The target is the stage 0 sporulation protein A homolog from Thermoanaerobacteraceae, possibly one domain of it. It belongs to the family of response regulators that govern spore formation in bacteria.

Target: MSYILVIDDEPLICWLVEEALRESGYRVKTAPDWQKGLSLAREEAPALVLVDLKLPGKSGVAVLDELARLAPGVPGVLITGEPGEVSVPQAAFVLRKPFDLSDLRRLVQEMVPLSGKP

The binder is a nanobody, numbered here sequentially along the chain shown.

Starting binder: QVQLVETGGGLVQAGGSLRLSCVASGGLPSNLVIGWFRQAPGKERDFVAGIRIATGSTYYQDSVKGRFTISRDNAKNTVYLQMNSLKPEDTAVYYCKAVNFDGIFSDDGDDVWGRGTLVTVSS

A model of the two together, with the target as the first chain:
């Protein structure tokens, strides 16, 4: 079973998302920037990528483009606080802020189902 | 609105120890997450350690794991960072930050930071 990759430059956010997903039984790796995120995906392809739209030096959309080449078939979720409708064909899902962690857990469970429950 | 005050910074020799305190005025609601960050001269602010107030669950950046311990005293509305085996590379202004665990969905101005406390580790 592969892991969920979280790419966000806010370390507290990375940890908290990781905490919530681990409570649901997932393996999780976090990256503070796009370079580390792509490096982790190269070492081991994730089952799902969660990436913030706004990253230093590169948008989350561009990261999803790179991941599509590096790890074909890995679905990506773009996290955004941008107002209005956002169409991002590179993303399997666009998760709009505000959201709570129960919404995130549900989304991940739908996209990467786990066998067995606590 | 919670307000945070850091104390406990100072000058210490390498290999020494220091304990930082983050006091949350107005209380330390169980839905909070408290994180410690540090900013060395000329560098960006780096995450150090975090604690989830409701559960006591903790997380540490690799560079401090095994040397630093984050803990809480809910009765005193205080989160501590015990720093052992200090190195010159740990020299920085240390900040605590409060985030609502259920509301991490926002990237606006919901972050609450303390004013910082300087830690200087001499060789």
């Amino acid at each position: 079973m592969s892991y969920i990759l979280v790419i966000d430059d806010e370390p507290l956010i990375c940890w908290l998302v990781e905490e919530a997903l681990r409570e649901s039984g997932y393996r999780v790796k976090t990256a503070p920037d796009w370079q580390k995120g792509l490096s982790l995906a190269r070492e081991e392809a994730p089952a799902l990528v969660l990436v913030d739209l706004k990253l230093p030096g590169k948008s989350g959309v561009a990261v999803l483009d790179e991941l599509a080449r590096l790890a074909p078939g890995v679905p990506g979720v773009l996290i955004t606080g941008e107002p209005g409708e956002v169409s991002v064909p590179q993303a399997a899902f666009v998760l709009r802020k505000p959201f709570d962690l129960s919404d995130l857990r549900r989304l991940v469970q739908e996209m990467v189902p786990l066998s067995g429950k606590p | 609105q919670v307000q945070l005050v850091e104390t406990g910074g100072g000058l210490v020799q390498a290999g020494g120890s220091l304990r930082l305190s983050c006091v949350a005025s107005g209380g330390l609601p169980s839905n909070l997450v408290i994180g410690w960050f540090r900013q060395a001269p000329g560098k960006e602010r780096d995450f150090v350690a975090g604690i989830r107030i409701a559960t006591g669950s903790t997380y540490y950046q690799d560079s401090v794991k095994g040397r630093f311990t984050i803990s809480r005293d809910n009765a005193k509305n205080t989160v501590y960072l015990q720093m052992n085996s200090l190195k010159p590379e740990d020299t920085a202004v240390y900040y605590c930050k409060a985030v609502n665990f259920d509301g991490i969905f926002s990237d606006d101005g919901d972050d609450v930071w303390g004013r910082g406390t300087l830690v200087t580790v001499s060789s």

The structures are all modelled, and each verdict on binding is a prediction computed from the modelled interface, not a measurement.

The site centers on a target helix running from P11 to E23. It offers greasy residues (L12, I13, W15, L16, V17) alongside acidic ones (E19, E23). Next to it lie a loop, K97 to D100, and a short helical stretch, L101 to R105. In the starting model, the binder's V33, F37 and F47 cover L12 and its neighbors, while R52 and S57 reach the glutamates. The long CDR3 loop lays F101, I104 and F105 against L16, F99 and L101.

## Trial 1: Y59K

Y59 sits in CDR2, with its aromatic ring against the target's W15. The mutation swaps that ring for a long, positively charged chain.

Scored against the target, the Y59K mutant shows a predicted gain in affinity. K59 still packs on W15, so the listed contacts don't explain the gain. A plausible inference is that positive charge suits a helix rich in glutamates. Y59K joins the running best.

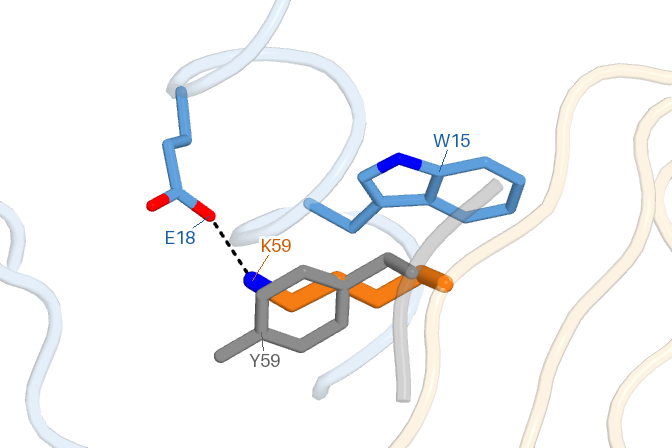
Close-up of Y59K, with the old side chain in gray, the new one in orange and target residues W15 and E18 in blue. Each close-up shows one of several predicted models, with close polar atoms joined by dashes; the description keeps to bonds found in a majority of the models.

## Trial 2: G103P

G103, in CDR3, has only a glancing contact with the target's D100. Proline adds bulk and stiffens the backbone.

With G103P tried, binding to the target holds steady, per the model. P103 lies lightly against P98, F99 and D100. Nearby, D102 and I104 gain contacts with the loop, but F105 loses its packing on F99 and R52 its salt bridge with E19. Perhaps these gains and losses offset each other. The running best stays as it was.

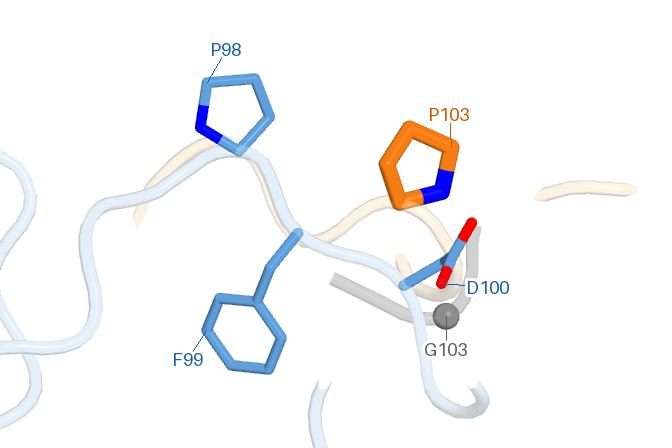
Close-up of G103P, with target residues P98, F99 and D100.

## Trial 3: F105A

F105 is a CDR3 aromatic packed among the target's I13, V17, F99 and L101, and its backbone hydrogen-bonds with that of F99. Alanine keeps only a stub of the side chain.

Introduced into this binder, F105A is predicted to impair binding. A105 merely grazes the target's K97, and both the packing and the backbone bond are gone. The likely reason is the loss of a large hydrophobic surface from a greasy pocket. The mutation is dropped.

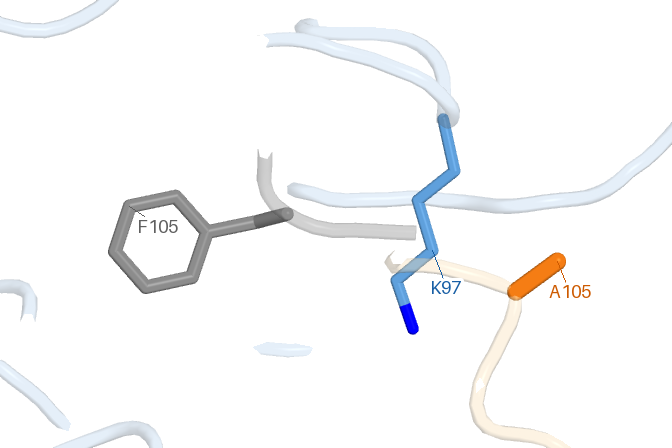
Close-up of F105A, with target residue K97.

## Trial 4: D107T

D107, further along CDR3, lies loosely near the target's G81 and K97. Threonine is similar in size but carries no charge.

With D107T adopted, the binder is predicted to hold the target more loosely. T107 stays near K97, and F105 even gains contacts with I79 and K97, but R52 loses its salt bridge with E19. Giving up a negative charge close to the target's lysine may also cost something. The running best still differs from the start only by Y59K.

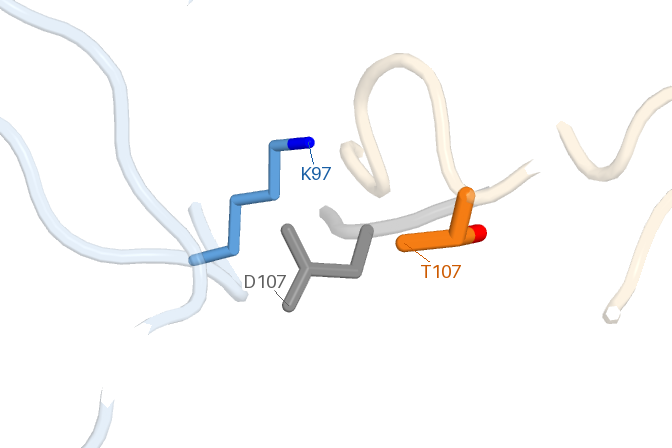
Close-up of D107T, with target residue K97.

## Trial 5: D102E/G103N

Two neighbors in CDR3 change together. D102 has no steady contact with the target, and G103 only brushes D100. The first mutation lengthens an acidic side chain by one carbon; the second adds a polar side chain where there was none.

The D102E/G103N change is predicted to help binding. E102 now forms a salt bridge with the target's R105, its side chain hydrogen-bonds to the backbone of S102, and its own backbone bonds with that of L101. N103 still only brushes D100. The longer acid's reach to R105 is a likely contributor, though the pair was not tested apart. Both mutations are carried forward.

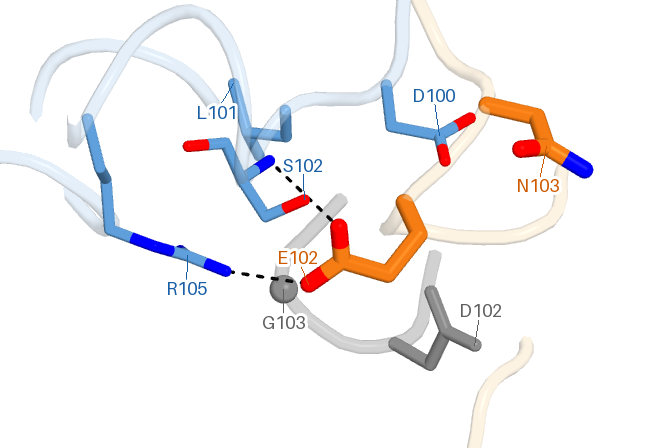
Close-up of D102E/G103N, with target residues D100, L101, S102 and R105.

## Trial 6: G50P/I104R

G50 in CDR2 lightly touches W15. I104 in CDR3 is buried against I13, L16 and L101. The mutations put a rigid ring at the first position and a long positive chain at the second.

Scored against the target, the G50P/I104R mutant shows a predicted loss in affinity. P50 packs on W15, but R104 leaves the hydrophobic cluster for P98, and the whole pose shifts. R52 and S57 both lose their hold on E19. A charged side chain probably fits poorly where I104 was buried, though G50P may share the blame. Neither mutation is kept.

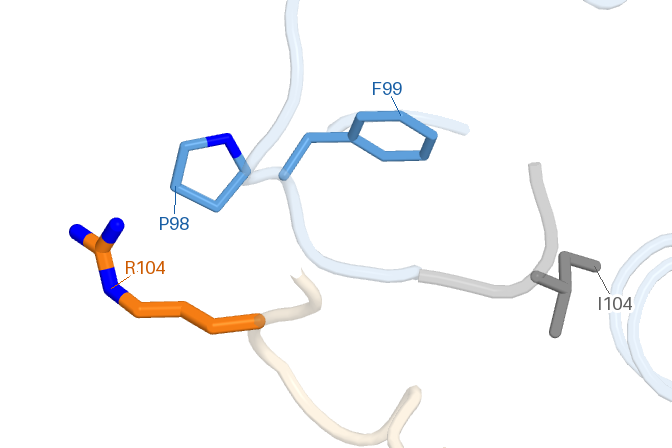
Close-up of the I104R part of the mutant, with target residues P98 and F99.

## Trial 7: S57Y/E102Q/I104Y

Three contact residues change at once. S57 hydrogen-bonds to E19, E102 holds R105 and the start of the second helix, and I104 fills the greasy cluster. Tyrosine is bulkier than either serine or isoleucine, and glutamine is glutamate without the charge.

With S57Y/E102Q/I104Y tried, binding to the target drops sharply, per the model. Y57 only skims W15 and E19, Q102 moves onto D100 with no salt bridge, and Y104 hardly meets I13 and P98. The pose shifts again, and R52 loses E23. Losing the charge pair with R105 is one likely cost, but the three effects can't be separated. The running best is unchanged.

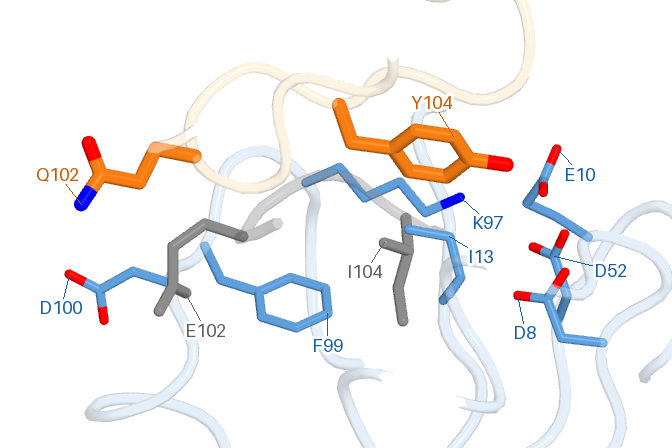
Close-up of the I104Y and E102Q parts of the mutant, with target residues D8, E10, I13, D52, K97, F99 and D100.

## Trial 8: L32Y/D108S/D111S

None of these three positions has a steady contact with the target. L32 is in CDR1, D108 and D111 late in CDR3. The mutations bring in one aromatic residue and remove two negative charges.

Introduced into this binder, L32Y/D108S/D111S is predicted to improve binding. None of the new residues gains a steady contact, so the contacts leave the result unexplained. Less negative charge facing an acidic target may help, but no single mutation can take the credit. All three join Y59K, D102E and G103N in the running best.

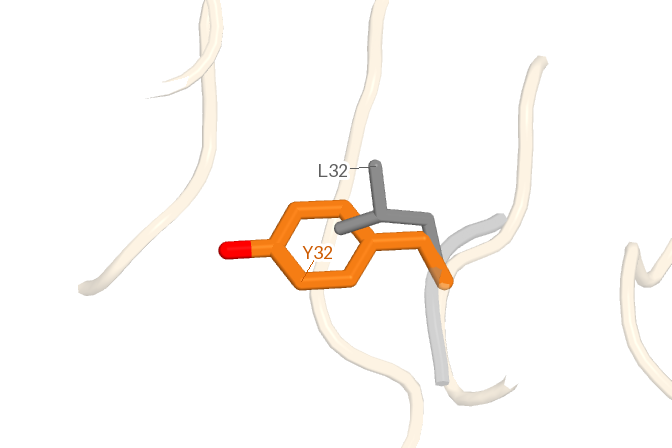
Close-up of the L32Y part of the mutant, with no target residue near enough to be drawn.

## Trial 9: V99I/E102D/S111D

V99, early in CDR3, lightly touches L12. E102 makes its salt bridge with R105 and its backbone contacts, while S111 touches nothing. The mutations add a carbon at 99, shorten the acid at 102 and restore the aspartate at 111.

Once the V99I/E102D/S111D mutant is adopted, the binder is predicted to bind the target far more loosely. I99 packs on L12, but D102 only skims D100 and L101, losing R105 altogether. The shorter acid probably can't span the gap, though it shares the result with two other mutations. None is kept.

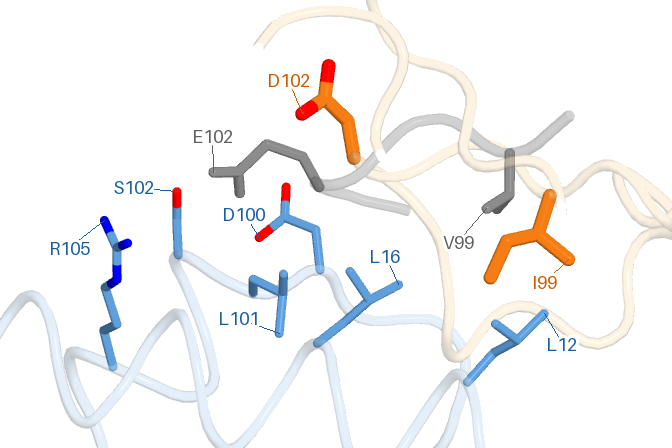
Close-up of the E102D and V99I parts of the mutant, with target residues L12, L16, D100, L101, S102 and R105.

## Trial 10: T55V/V99I

V99I returns, this time with T55V. T55 is a CDR2 residue without steady target contact, and valine replaces its hydroxyl with a methyl.

The T55V/V99I change is predicted to hurt binding badly. I99 again packs on L12 more fully than V99 does, and V55 touches nothing. The contacts don't account for so large a drop, and this pair alone can't say which mutation matters. The running best stands.

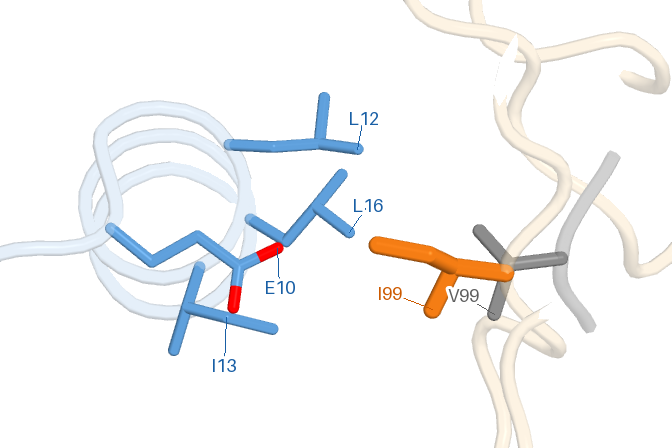
Close-up of the V99I part of the mutant, with target residues E10, L12, I13 and L16.

## Trial 11: V99I

Here V99I is alone, replacing the valine that lightly touches L12.

Scored against the target, the V99I mutant shows a large predicted loss in affinity. I99 packs on E10 and L12, yet R52 loses its salt bridge with E23 and F101 its packing on A20. The extra carbon may crowd a tight spot and disturb better contacts elsewhere. Valine stays.

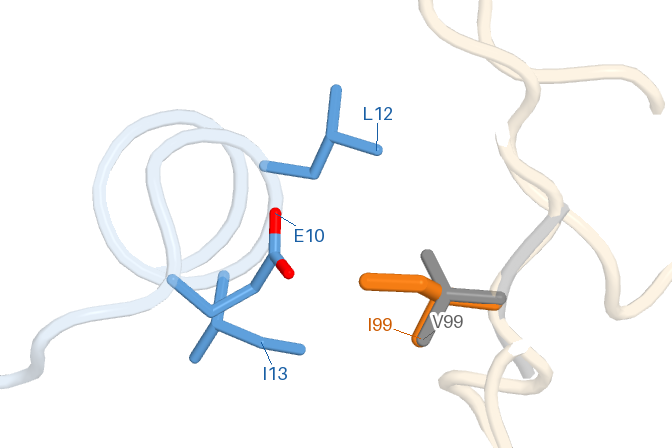
Close-up of V99I, with target residues E10, L12 and I13.

## Trial 12: G50Y/I51L/S106Y

G50 and I51 in CDR2 both lightly touch W15, and S106 in CDR3 grazes P98. Two of the mutations introduce large aromatics; I51L merely reshapes a greasy side chain.

With G50Y/I51L/S106Y tried, binding to the target falls far, per the model. Y50 packs on L12 and W15, and Y106 packs on P98 and F99 and hydrogen-bonds to D100. Against that, F47 loses L12 and R52 loses its packing on L16 and E19. The added bulk may displace established contacts, but the mutations aren't separated. All three are dropped.

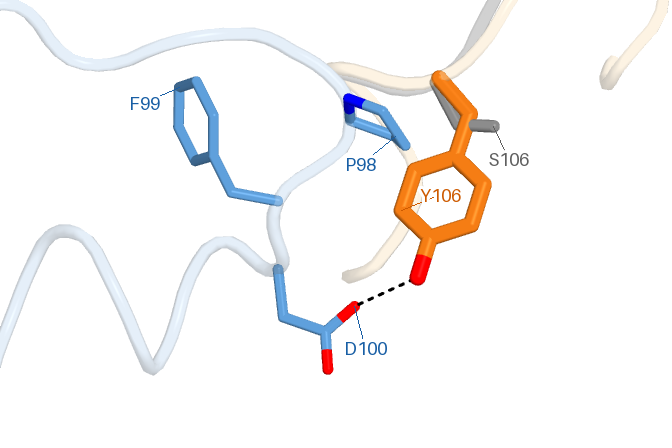
Close-up of the S106Y part of the mutant, with target residues P98, F99 and D100.

## Trial 13: T55V

T55V is now tested alone, at a position with no steady target contact.

Introduced into this binder, T55V is predicted to have almost no effect on binding. V55 touches nothing either, which fits a residue outside the interface. The running best keeps T55.

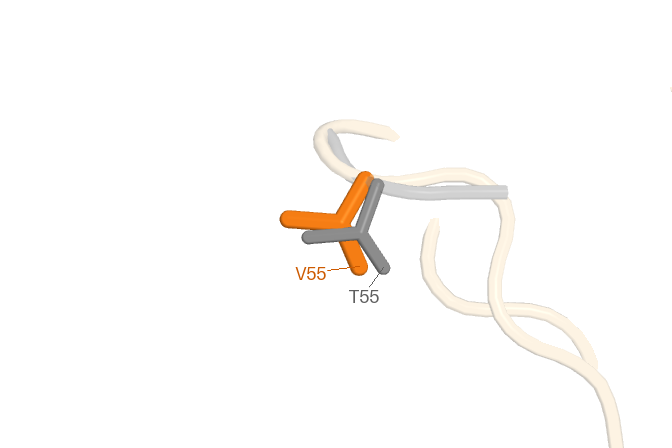
Close-up of T55V, with no target residue near enough to be drawn.

## Trial 14: T58V

T58, also in CDR2, lightly touches W15. Valine keeps the shape but loses the hydroxyl.

Once the T58V mutant is adopted, the binder is predicted to bind the target about as before. V58 touches W15 just as lightly, so the hydroxyl probably contributes little here. T58 remains.

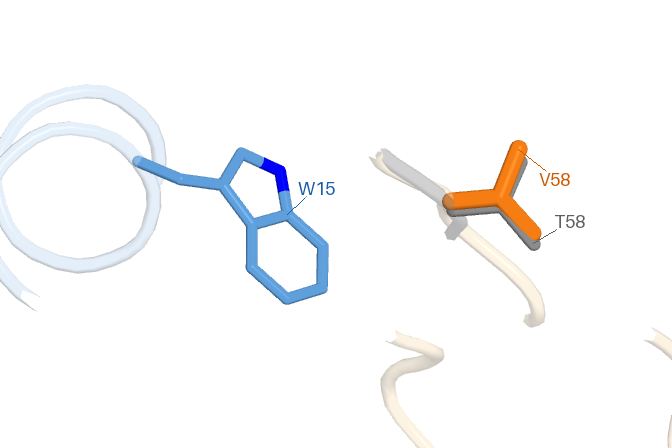
Close-up of T58V, with target residue W15.

## Trial 15: R52Y

R52 in CDR2 packs on W15, L16 and E19 and forms salt bridges with both E19 and E23. Tyrosine is aromatic and uncharged.

The R52Y change is predicted to hurt binding badly. Y52 packs on E23 and hydrogen-bonds to it, but the other contacts disappear. Losing a positive charge between two glutamates is the likely reason. R52 stays.

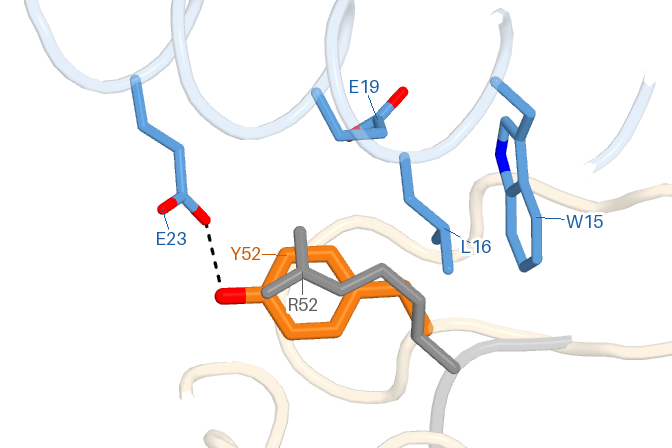
Close-up of R52Y, with target residues W15, L16, E19 and E23.

## The final design

The best design is the trial 8 mutant, carrying Y59K, D102E, G103N, L32Y, D108S and D111S. It is predicted to bind far better than the start, with a confidently modelled interface.

Final binder: QVQLVETGGGLVQAGGSLRLSCVASGGLPSNYVIGWFRQAPGKERDFVAGIRIATGSTKYQDSVKGRFTISRDNAKNTVYLQMNSLKPEDTAVYYCKAVNFENIFSDSGDSVWGRGTLVTVSS

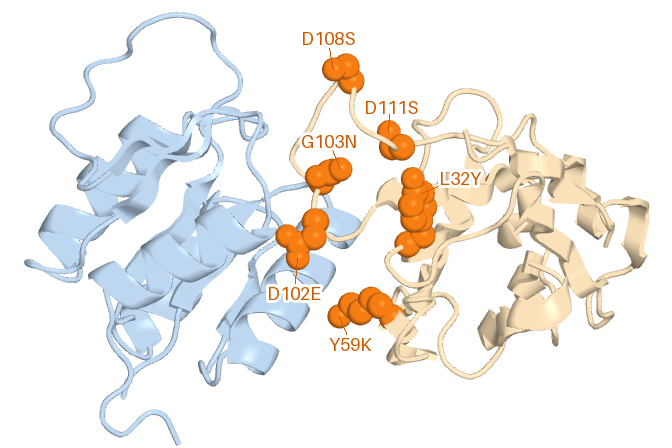
The whole final complex, with the target in pale blue, the binder in pale orange and the side chains that differ from the start as orange spheres.

## What this target wants from a binder

The predictions favor positive charge in CDR2 facing the acidic helix. R52, bridging E19 and E23, has the clearest support, and K59 beside W15 also helps. S57 adds a hydrogen bond to E19, though its only replacement came in a group.

In CDR3, the predictions favor a large hydrophobic residue at 105, and probably a greasy one at 104, where arginine and tyrosine both appeared in losing combinations. F101 packs on L16, A20 and L101 but was never varied. At 102, a glutamate long enough to reach R105 looks best; aspartate and glutamine each lose that salt bridge, albeit always alongside other mutations. Position 99 favors valine over the slightly larger isoleucine.

Avoid trading these anchors for extra bulk: more contact at 50, 99 or 106 came with predicted losses, though only V99I was tested alone. Shedding negative charge at 108 and 111 may help, but D107 is better kept than changed to threonine. Positions 55 and 58 tolerate valine with little predicted effect.